Q: What are the target and the starting design, and how do they sit together?

A: The target is a bacterial EthD domain-containing protein: MIKMIFCLRRKPGLTREEFQRYWLEEHAPKVRAAVEKIGMVRYVQSHSHDSAMGAAAARARGTADEYDGVMEGWWESEEQARAAFVANGPDAALMLLDDERRFIDLERSTIFMTREHVIF

The starting design is a 69-residue minibinder: SEARESGERFLRKLENSPASARTKAQALVFFLYMAFGEDLDYDFNAMSDDENEDLVDELIRDLRRRLRR

Here is the predicted structure of the unmutated complex.
């Protein structure tokens, strides 16, 4: 399996609450409707929240500014993802990208592909 | 083929799409890579709306050319 990680920052002018509400209530249903076309086998949204413990951990390590959330999407393989996208995906991908521009600051967000190593 | 049928559907969707020229160009670049391995590297953030509109036209012609093969 491969996993895409999308670390998101909200578009200027949105509160975190407005961003996360749109992401879960408006964007996620569009992803669900497109799931078979894009070939994704699992989709998870992790919403950042205010946490004194999280802030302390970040300060202790001097880490960069947090994201407003993280999306994780899984495919069976890069080959399966490409095959699904080529067969049925480009109009769904156009729609999803167009929707992302409404609430995500794409220039300050990042996408990368990973392979999981489960420790426990 | 599935790639030809998918590409032709995509072209029709692009024609009727209210998405910006930048969004259309980005989606076209990604499709050309995924379907045909064409590795195009544009700095969309540095491009004007007019430049993105011209790019969309060029990318559509490129896709049509590849679909005829």
């Amino acid at each position: 399996m491969i996993k895409m990680i999308f670390c998101l920052r909200r578009k200027p002018g949105l509160t975190r609450e407005e961003f996360q509400r749109y992401w879960l209530e408006e964007h996620a249903p569009k992803v669900r409707a497109a799931v078979e076309k894009i070939g994704m086998v699992r989709y998870v949204q992790s919403h950042s929240h205010d946490s004194a413990m999280g802030a302390a951990a970040a300060r202790a390590r001097g880490t960069a500014d947090e994201y407003d959330g993280v999306m994780e999407g899984w495919w069976e393989s890069e080959e399966q993802a490409r095959a699904a996208f080529v067969a049925n995906g480009p109009d769904a991908a156009l729609m999803l990208l167009d929707d992302e521009r409404r609430f995500i600051d794409l220039e300050r967000s990042t996408i990368f592909m990973t392979r999981e190593h489960v420790i426990f | 083929s599935e790639a030809r049928e998918s590409g032709e559907r995509f072209l029709r969707k692009l024609e009727n799409s209210p998405a910006s020229a930048r969004t259309k160009a980005q989606a076209l670049v990604f499709f050309l890579y995924m379907a045909f391995g064409e590795d195009l590297d544009y700095d969309f953030n540095a491009m004007s709306d007019d430049e993105n509109e011209d790019l969309v036209d060029e990318l559509i012609r490129d896709l049509r050319r590849r679909l005829r093969r």

All structures and binding outcomes here come from computation rather than experiment. The binder lays its first two helices against a mostly helical stretch of the target. Binder F10, L14, A27, F30, F31 and M34 cover a nonpolar patch formed by target F85, P90 and L94. Binder S6 and R9 hydrogen-bond to the target backbone around A87, T23 and Q26 to target R101, and N45 to target E107. This design is the first reference for comparing mutations.

Q: What consequence does L14S/Y42→F have for binding, with L14→S in helix 1 and position 42 in a loop?

A: Predicted binding becomes weaker. Binder L14 rests against target L94, which the small, polar serine only grazes. Position 42 has no lasting target contact either way, so the lost hydrophobic cover is the likelier cause. A new salt bridge from binder K13 to target D91 does not make up the difference.

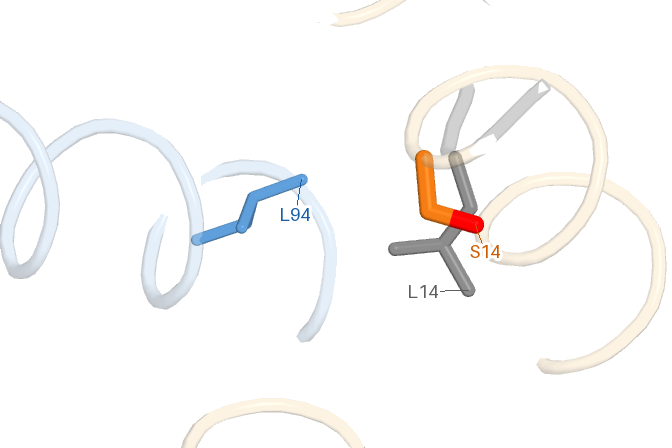
Binder L14→S beside target L94, with the old side chain gray, the new one orange and the target blue. In every panel, a dashed line is a polar contact in that particular model; the text follows the consensus of the predictions, so the two can differ.

Q: Is binding stronger or weaker with A3→L/R9→T?

A: Neither; it is modelled as about equal. In helix 1, leucine reaches target V86 more fully than alanine, while threonine gives up the arginine's hydrogen bond to the target A87 backbone. Binder A35 also leaves V86, and binder K13 pairs with target D91 but nears the like-charged K37. Gains and losses may cancel.

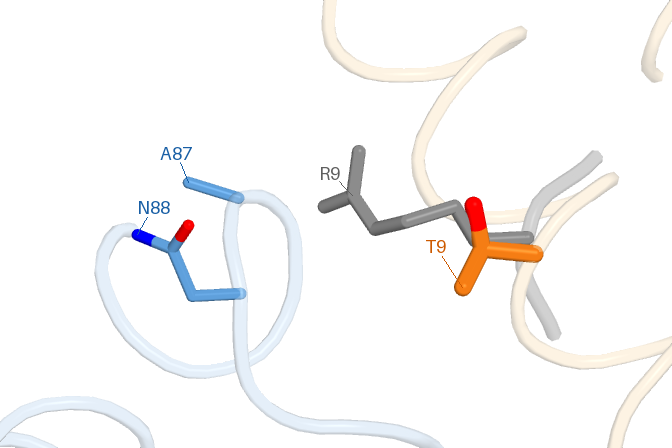
Binder R9→T with target A87 and N88.

Q: Is L14→I/R66→A/R68→A favourable or unfavourable?

A: It looks neutral in the prediction. Isoleucine keeps the hydrophobic contact with target L94, and the two helix 3 arginines have no steady hold on the target to lose.

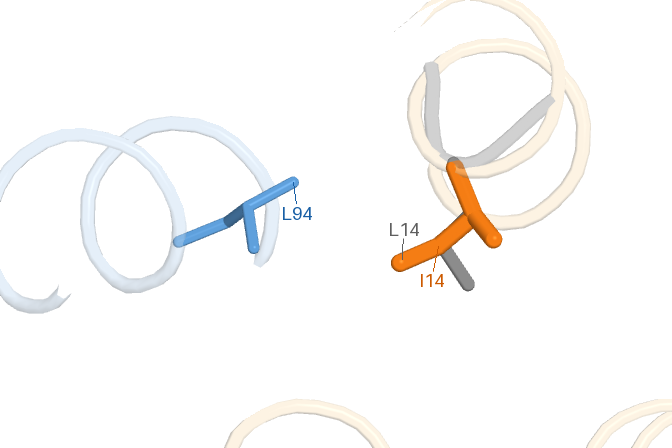
Binder L14→I with target L94.

Q: True or false: E2→V/A27→S/D62→K would outperform the reference.

A: True, it is predicted to, and it becomes the reference. Binder position 2 still touches target A87, position 27 in helix 2 still touches target L94, and position 62 in helix 3 stays out of contact. Valine may suit the nonpolar A87 better than glutamate, but the contacts neither explain the gain nor single out a mutation.

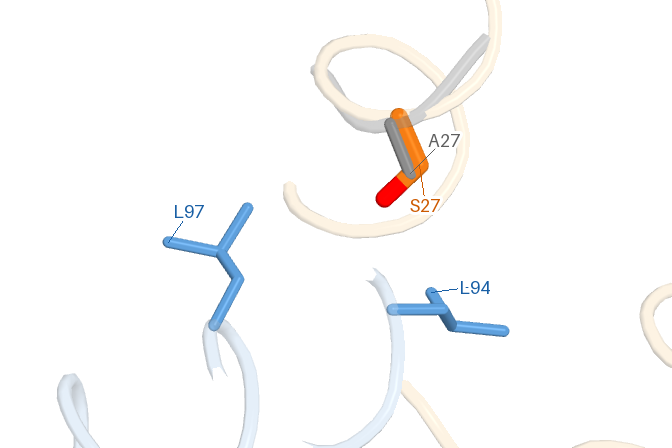
Binder A27→S with target L94 and L97.

Q: What would you anticipate from K24→R/F31→D?

A: A steep decline in predicted binding. Both sit in helix 2. Position 24 remains positive and only skims target L94. Position 31 still faces target F85 and P90, but now offers a carboxylate in place of an aromatic ring. Burying charge against that nonpolar surface is probably the main cost. Binder A35 also loses target V86.

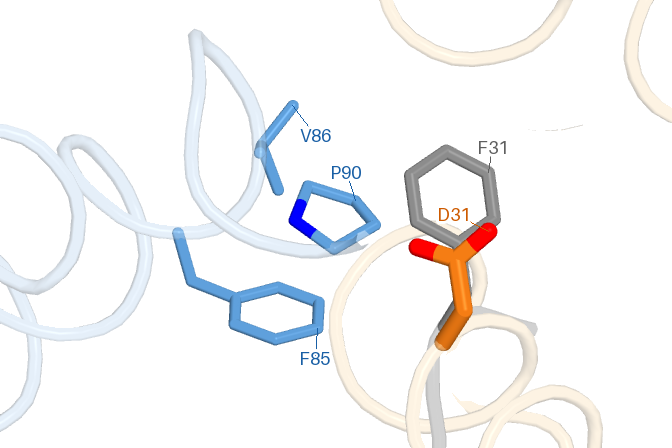
Binder F31→D with target F85, V86 and P90.

Q: Is the A3→I/I60→T variant predicted to bind more strongly?

A: No, it appears comparable. Isoleucine settles against target V86 as binder A35 loses it, so one contact may simply replace another. Position 60 in helix 3 does not engage the target.

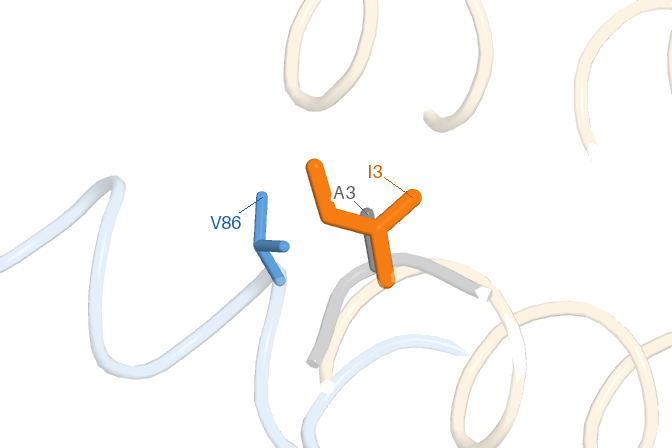
Binder A3→I with target V86.

Q: What does R9→W/Y33→Q do to binding?

A: Predicted binding becomes much weaker. Tryptophan loses the hydrogen bond to the target A87 backbone and only brushes target D91. In helix 2, glutamine drops the tyrosine's faint contact with target R82, and binder M34 loses its backbone hydrogen bond to R82. The R9→T variant lacks the A87 bond too without declining, so that loss alone seems insufficient; the bulky ring may fit poorly.

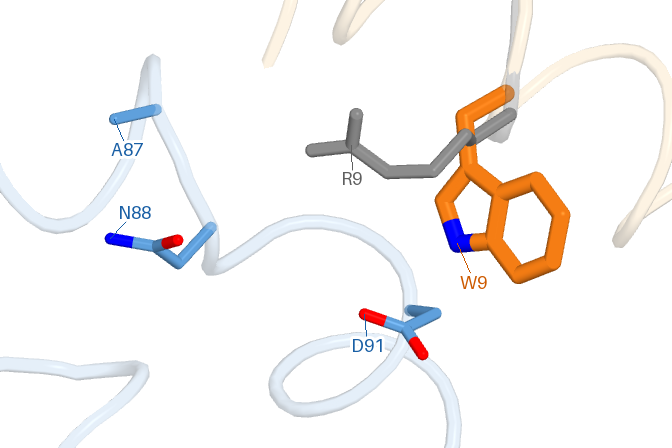
Binder R9→W with target A87, N88 and D91.

Q: Stronger or weaker for K24→V/Y33→Q?

A: Neither; the predictions are about level. Valine, like lysine, only skims target L94, and position 33 again lets go of target R82. Binder F10 gains target D91 while binder L14 loses L94. Since Y33→Q is tolerated here, R9→W is the likelier cause of the previous trial's decline.

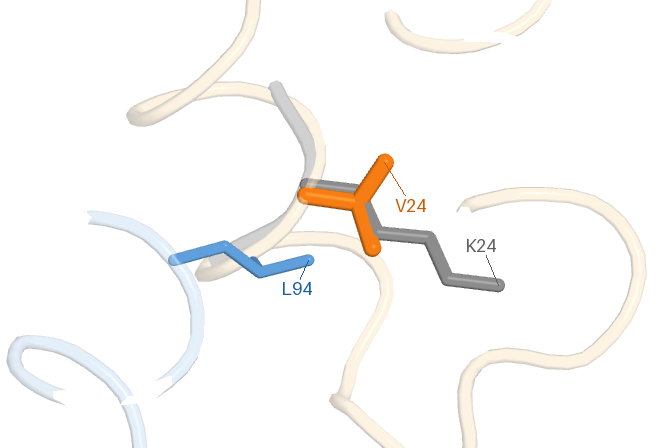
Binder K24→V with target L94.

Q: Does Y33→T/N45→D count as favourable or unfavourable?

A: Strongly unfavourable, by prediction. Binder loop residue 45 lies against target E107, so aspartate puts two negative charges side by side. That repulsion is the likely cause. Threonine loses only the faint contact with target R82, as glutamine does, though its own effect is not isolated.

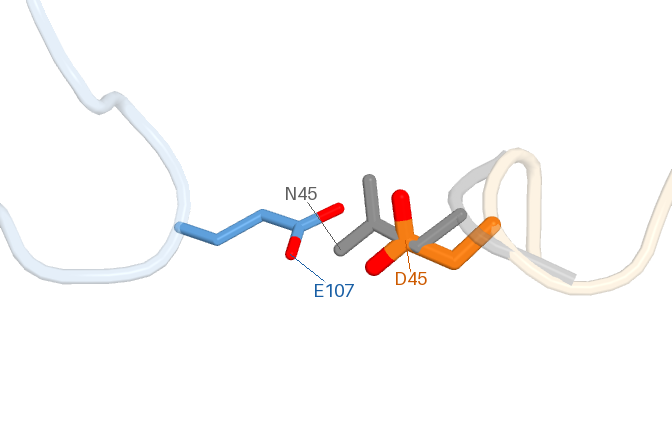
Binder N45→D with target E107.

Q: True or false: Q26→Y/A35→Y would beat the reference.

A: False, it is predicted to fall far short, and no bound arrangement can be modelled reliably. In the reference, binder Q26 hydrogen-bonds to target R101 and binder A35 sits against target V86. Two large rings may crowd this face of helix 2, but there are no dependable contacts to show it.

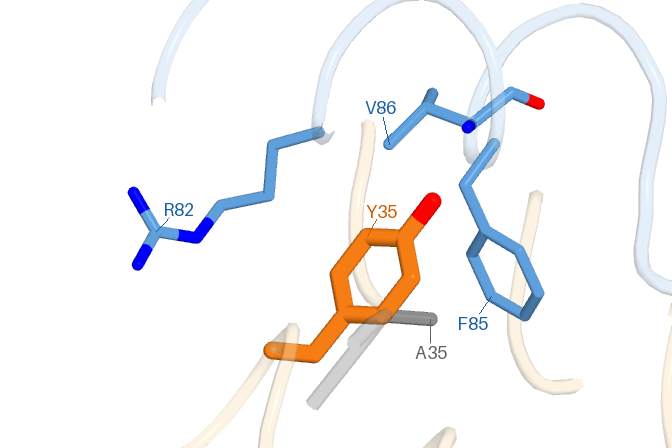
Binder A35→Y with target R82, F85 and V86.

Q: What outcome would you expect from K13→A/L14→I?

A: A predicted improvement, and this becomes the reference. The partners stay the same, target D91 for position 13 and target L94 for position 14, so the contacts give no clear reason. The earlier variant with L14→I is neutral, which points tentatively to K13→A. Alanine favours helices and has no long, flexible chain to restrain.

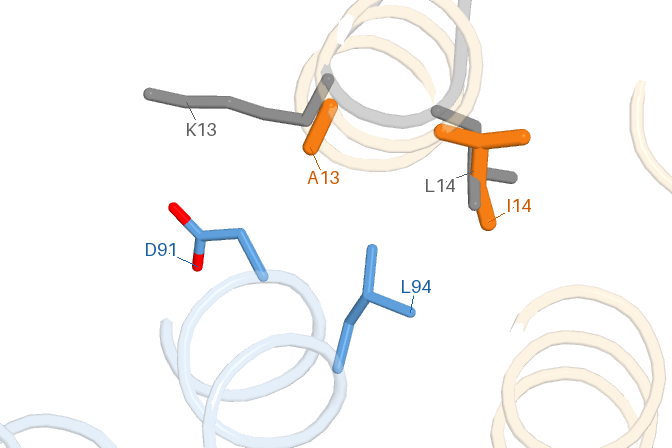
Binder K13→A/L14→I with target D91 and L94.

Q: Is S20→D/R22→M predicted to bind more strongly?

A: Yes, it appears to, and both mutations are carried forward. Binder R22, in helix 2, forms a salt bridge with target E107 but also sits near the positive target R101. Methionine gives up the bridge, removes the repulsion and lies against R101. Loop residue 20 goes from grazing target D98 to grazing R101 with a complementary charge. A friendlier setting for R101 plausibly outweighs losing both the bridge and binder S6's hydrogen bond to target A87.

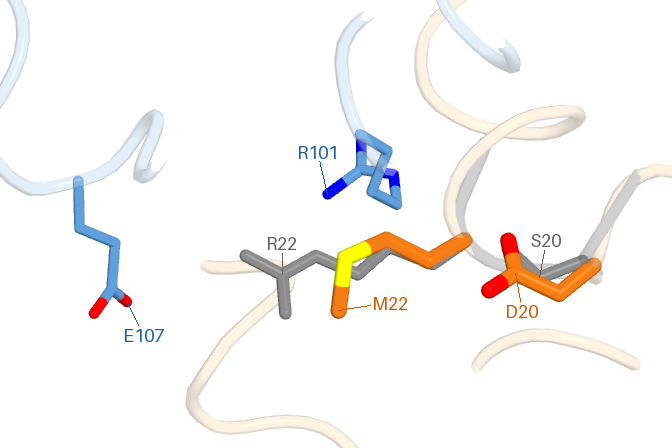
Binder S20→D/R22→M with target R101 and E107.

Q: What consequence does A13→Y/A19→K have?

A: Modelled binding becomes weaker, despite added contacts. Tyrosine reaches target L94 as well as D91. The loop lysine also reaches L94 and forms a salt bridge with target D98, but approaches the positive target R102, while binder D20 ends up near the negative D98. Those repulsions, or crowding around L94, may outweigh the gains.

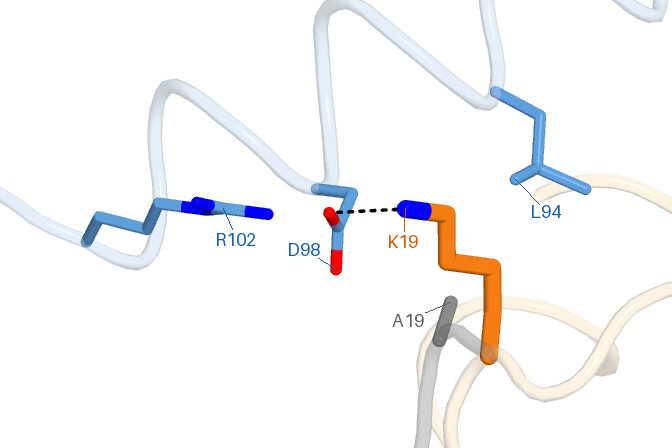
Binder A19→K with target L94, D98 and R102.

Q: Which word fits A3→I/N45→F, stronger or weaker?

A: Stronger, in the prediction, and it becomes the reference. Phenylalanine gives up the hydrogen bond to target E107 but spreads across both L106 and E107. Isoleucine again takes over target V86 from binder A35. Binder D20 now forms a salt bridge with target R101, while binder Q26 trades its bond to R101 for contact with L97. With A3→I neutral in an earlier pairing, the ring's added nonpolar contact is the likelier source of the gain.

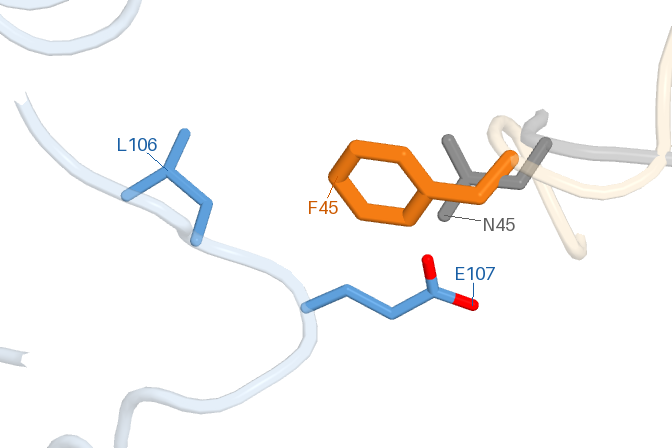
Binder N45→F with target L106 and E107.

Q: Is I14→Q/D20→R favourable or unfavourable?

A: It is computed to be highly unfavourable. Glutamine loses target L94, and arginine loses the salt bridge to target R101, whose charge it now shares. The binder shifts, and its S6, A13 and A19 come away from target A87, D91 and D98 respectively. Either mutation could be responsible.

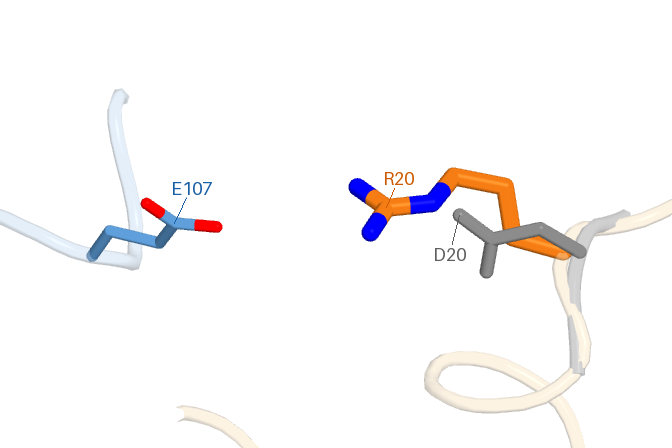
Binder D20→R with target E107, the old binder overlaid on the new pose.

Q: True or false: I3→D/Q26→H would outperform the reference.

A: False, it is expected to do far worse. Aspartate abandons the nonpolar target V86, and neighbouring binder V2 loses target A87. Histidine keeps glutamine's contact with target L97. This suggests that charge at position 3 loosens the start of helix 1, although histidine may contribute.

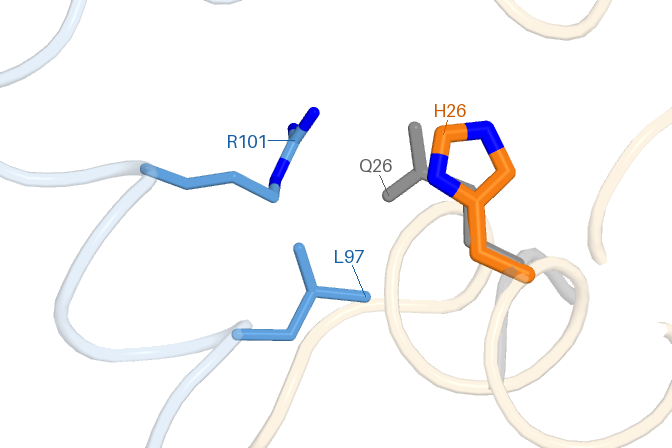
Binder Q26→H with target L97 and R101.

Q: Which design is best overall?

A: The one carrying E2→V/A3→I/K13→A/L14→I/S20→D/R22→M/A27→S/N45→F/D62→K. It is predicted to bind far better than the starting design, with a confidently modelled interface.

Its sequence is: SVIRESGERFLRAIENSPADAMTKAQSLVFFLYMAFGEDLDYDFFAMSDDENEDLVDELIRKLRRRLRR

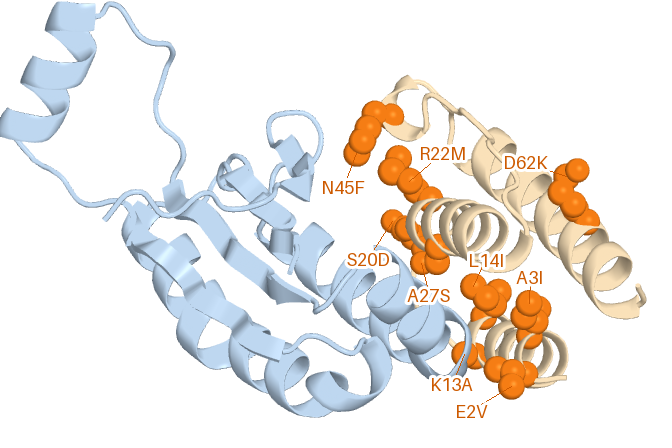
The final complex, with the target pale blue, the binder pale orange and side chains that differ from the start as orange spheres.

Q: What does this target want from a binder?

A: The predictions favour a nonpolar centre: binder F10, F30, F31 and M34 over target F85 and P90, and leucine or isoleucine at 14 against target L94. At one end, binder V2 and I3 cover target A87 and V86, while S6 and R9 bond to the nearby backbone. At the other, target R101 is best served by an acidic residue at binder 20, an uncharged one at 22 and a hydrogen bond from T23. Phenylalanine at binder 45 suits target L106 and E107, and alanines suffice at 13 and 19.

The predictions disfavour variants with polar residues at binder 14, acidic ones at 3, 31 or 45, or positive ones near target R101 and R102. They also counsel caution with bulky rings at 9, 13, 26 and 35. Every trial combines mutations, so these preferences for single positions remain inferences.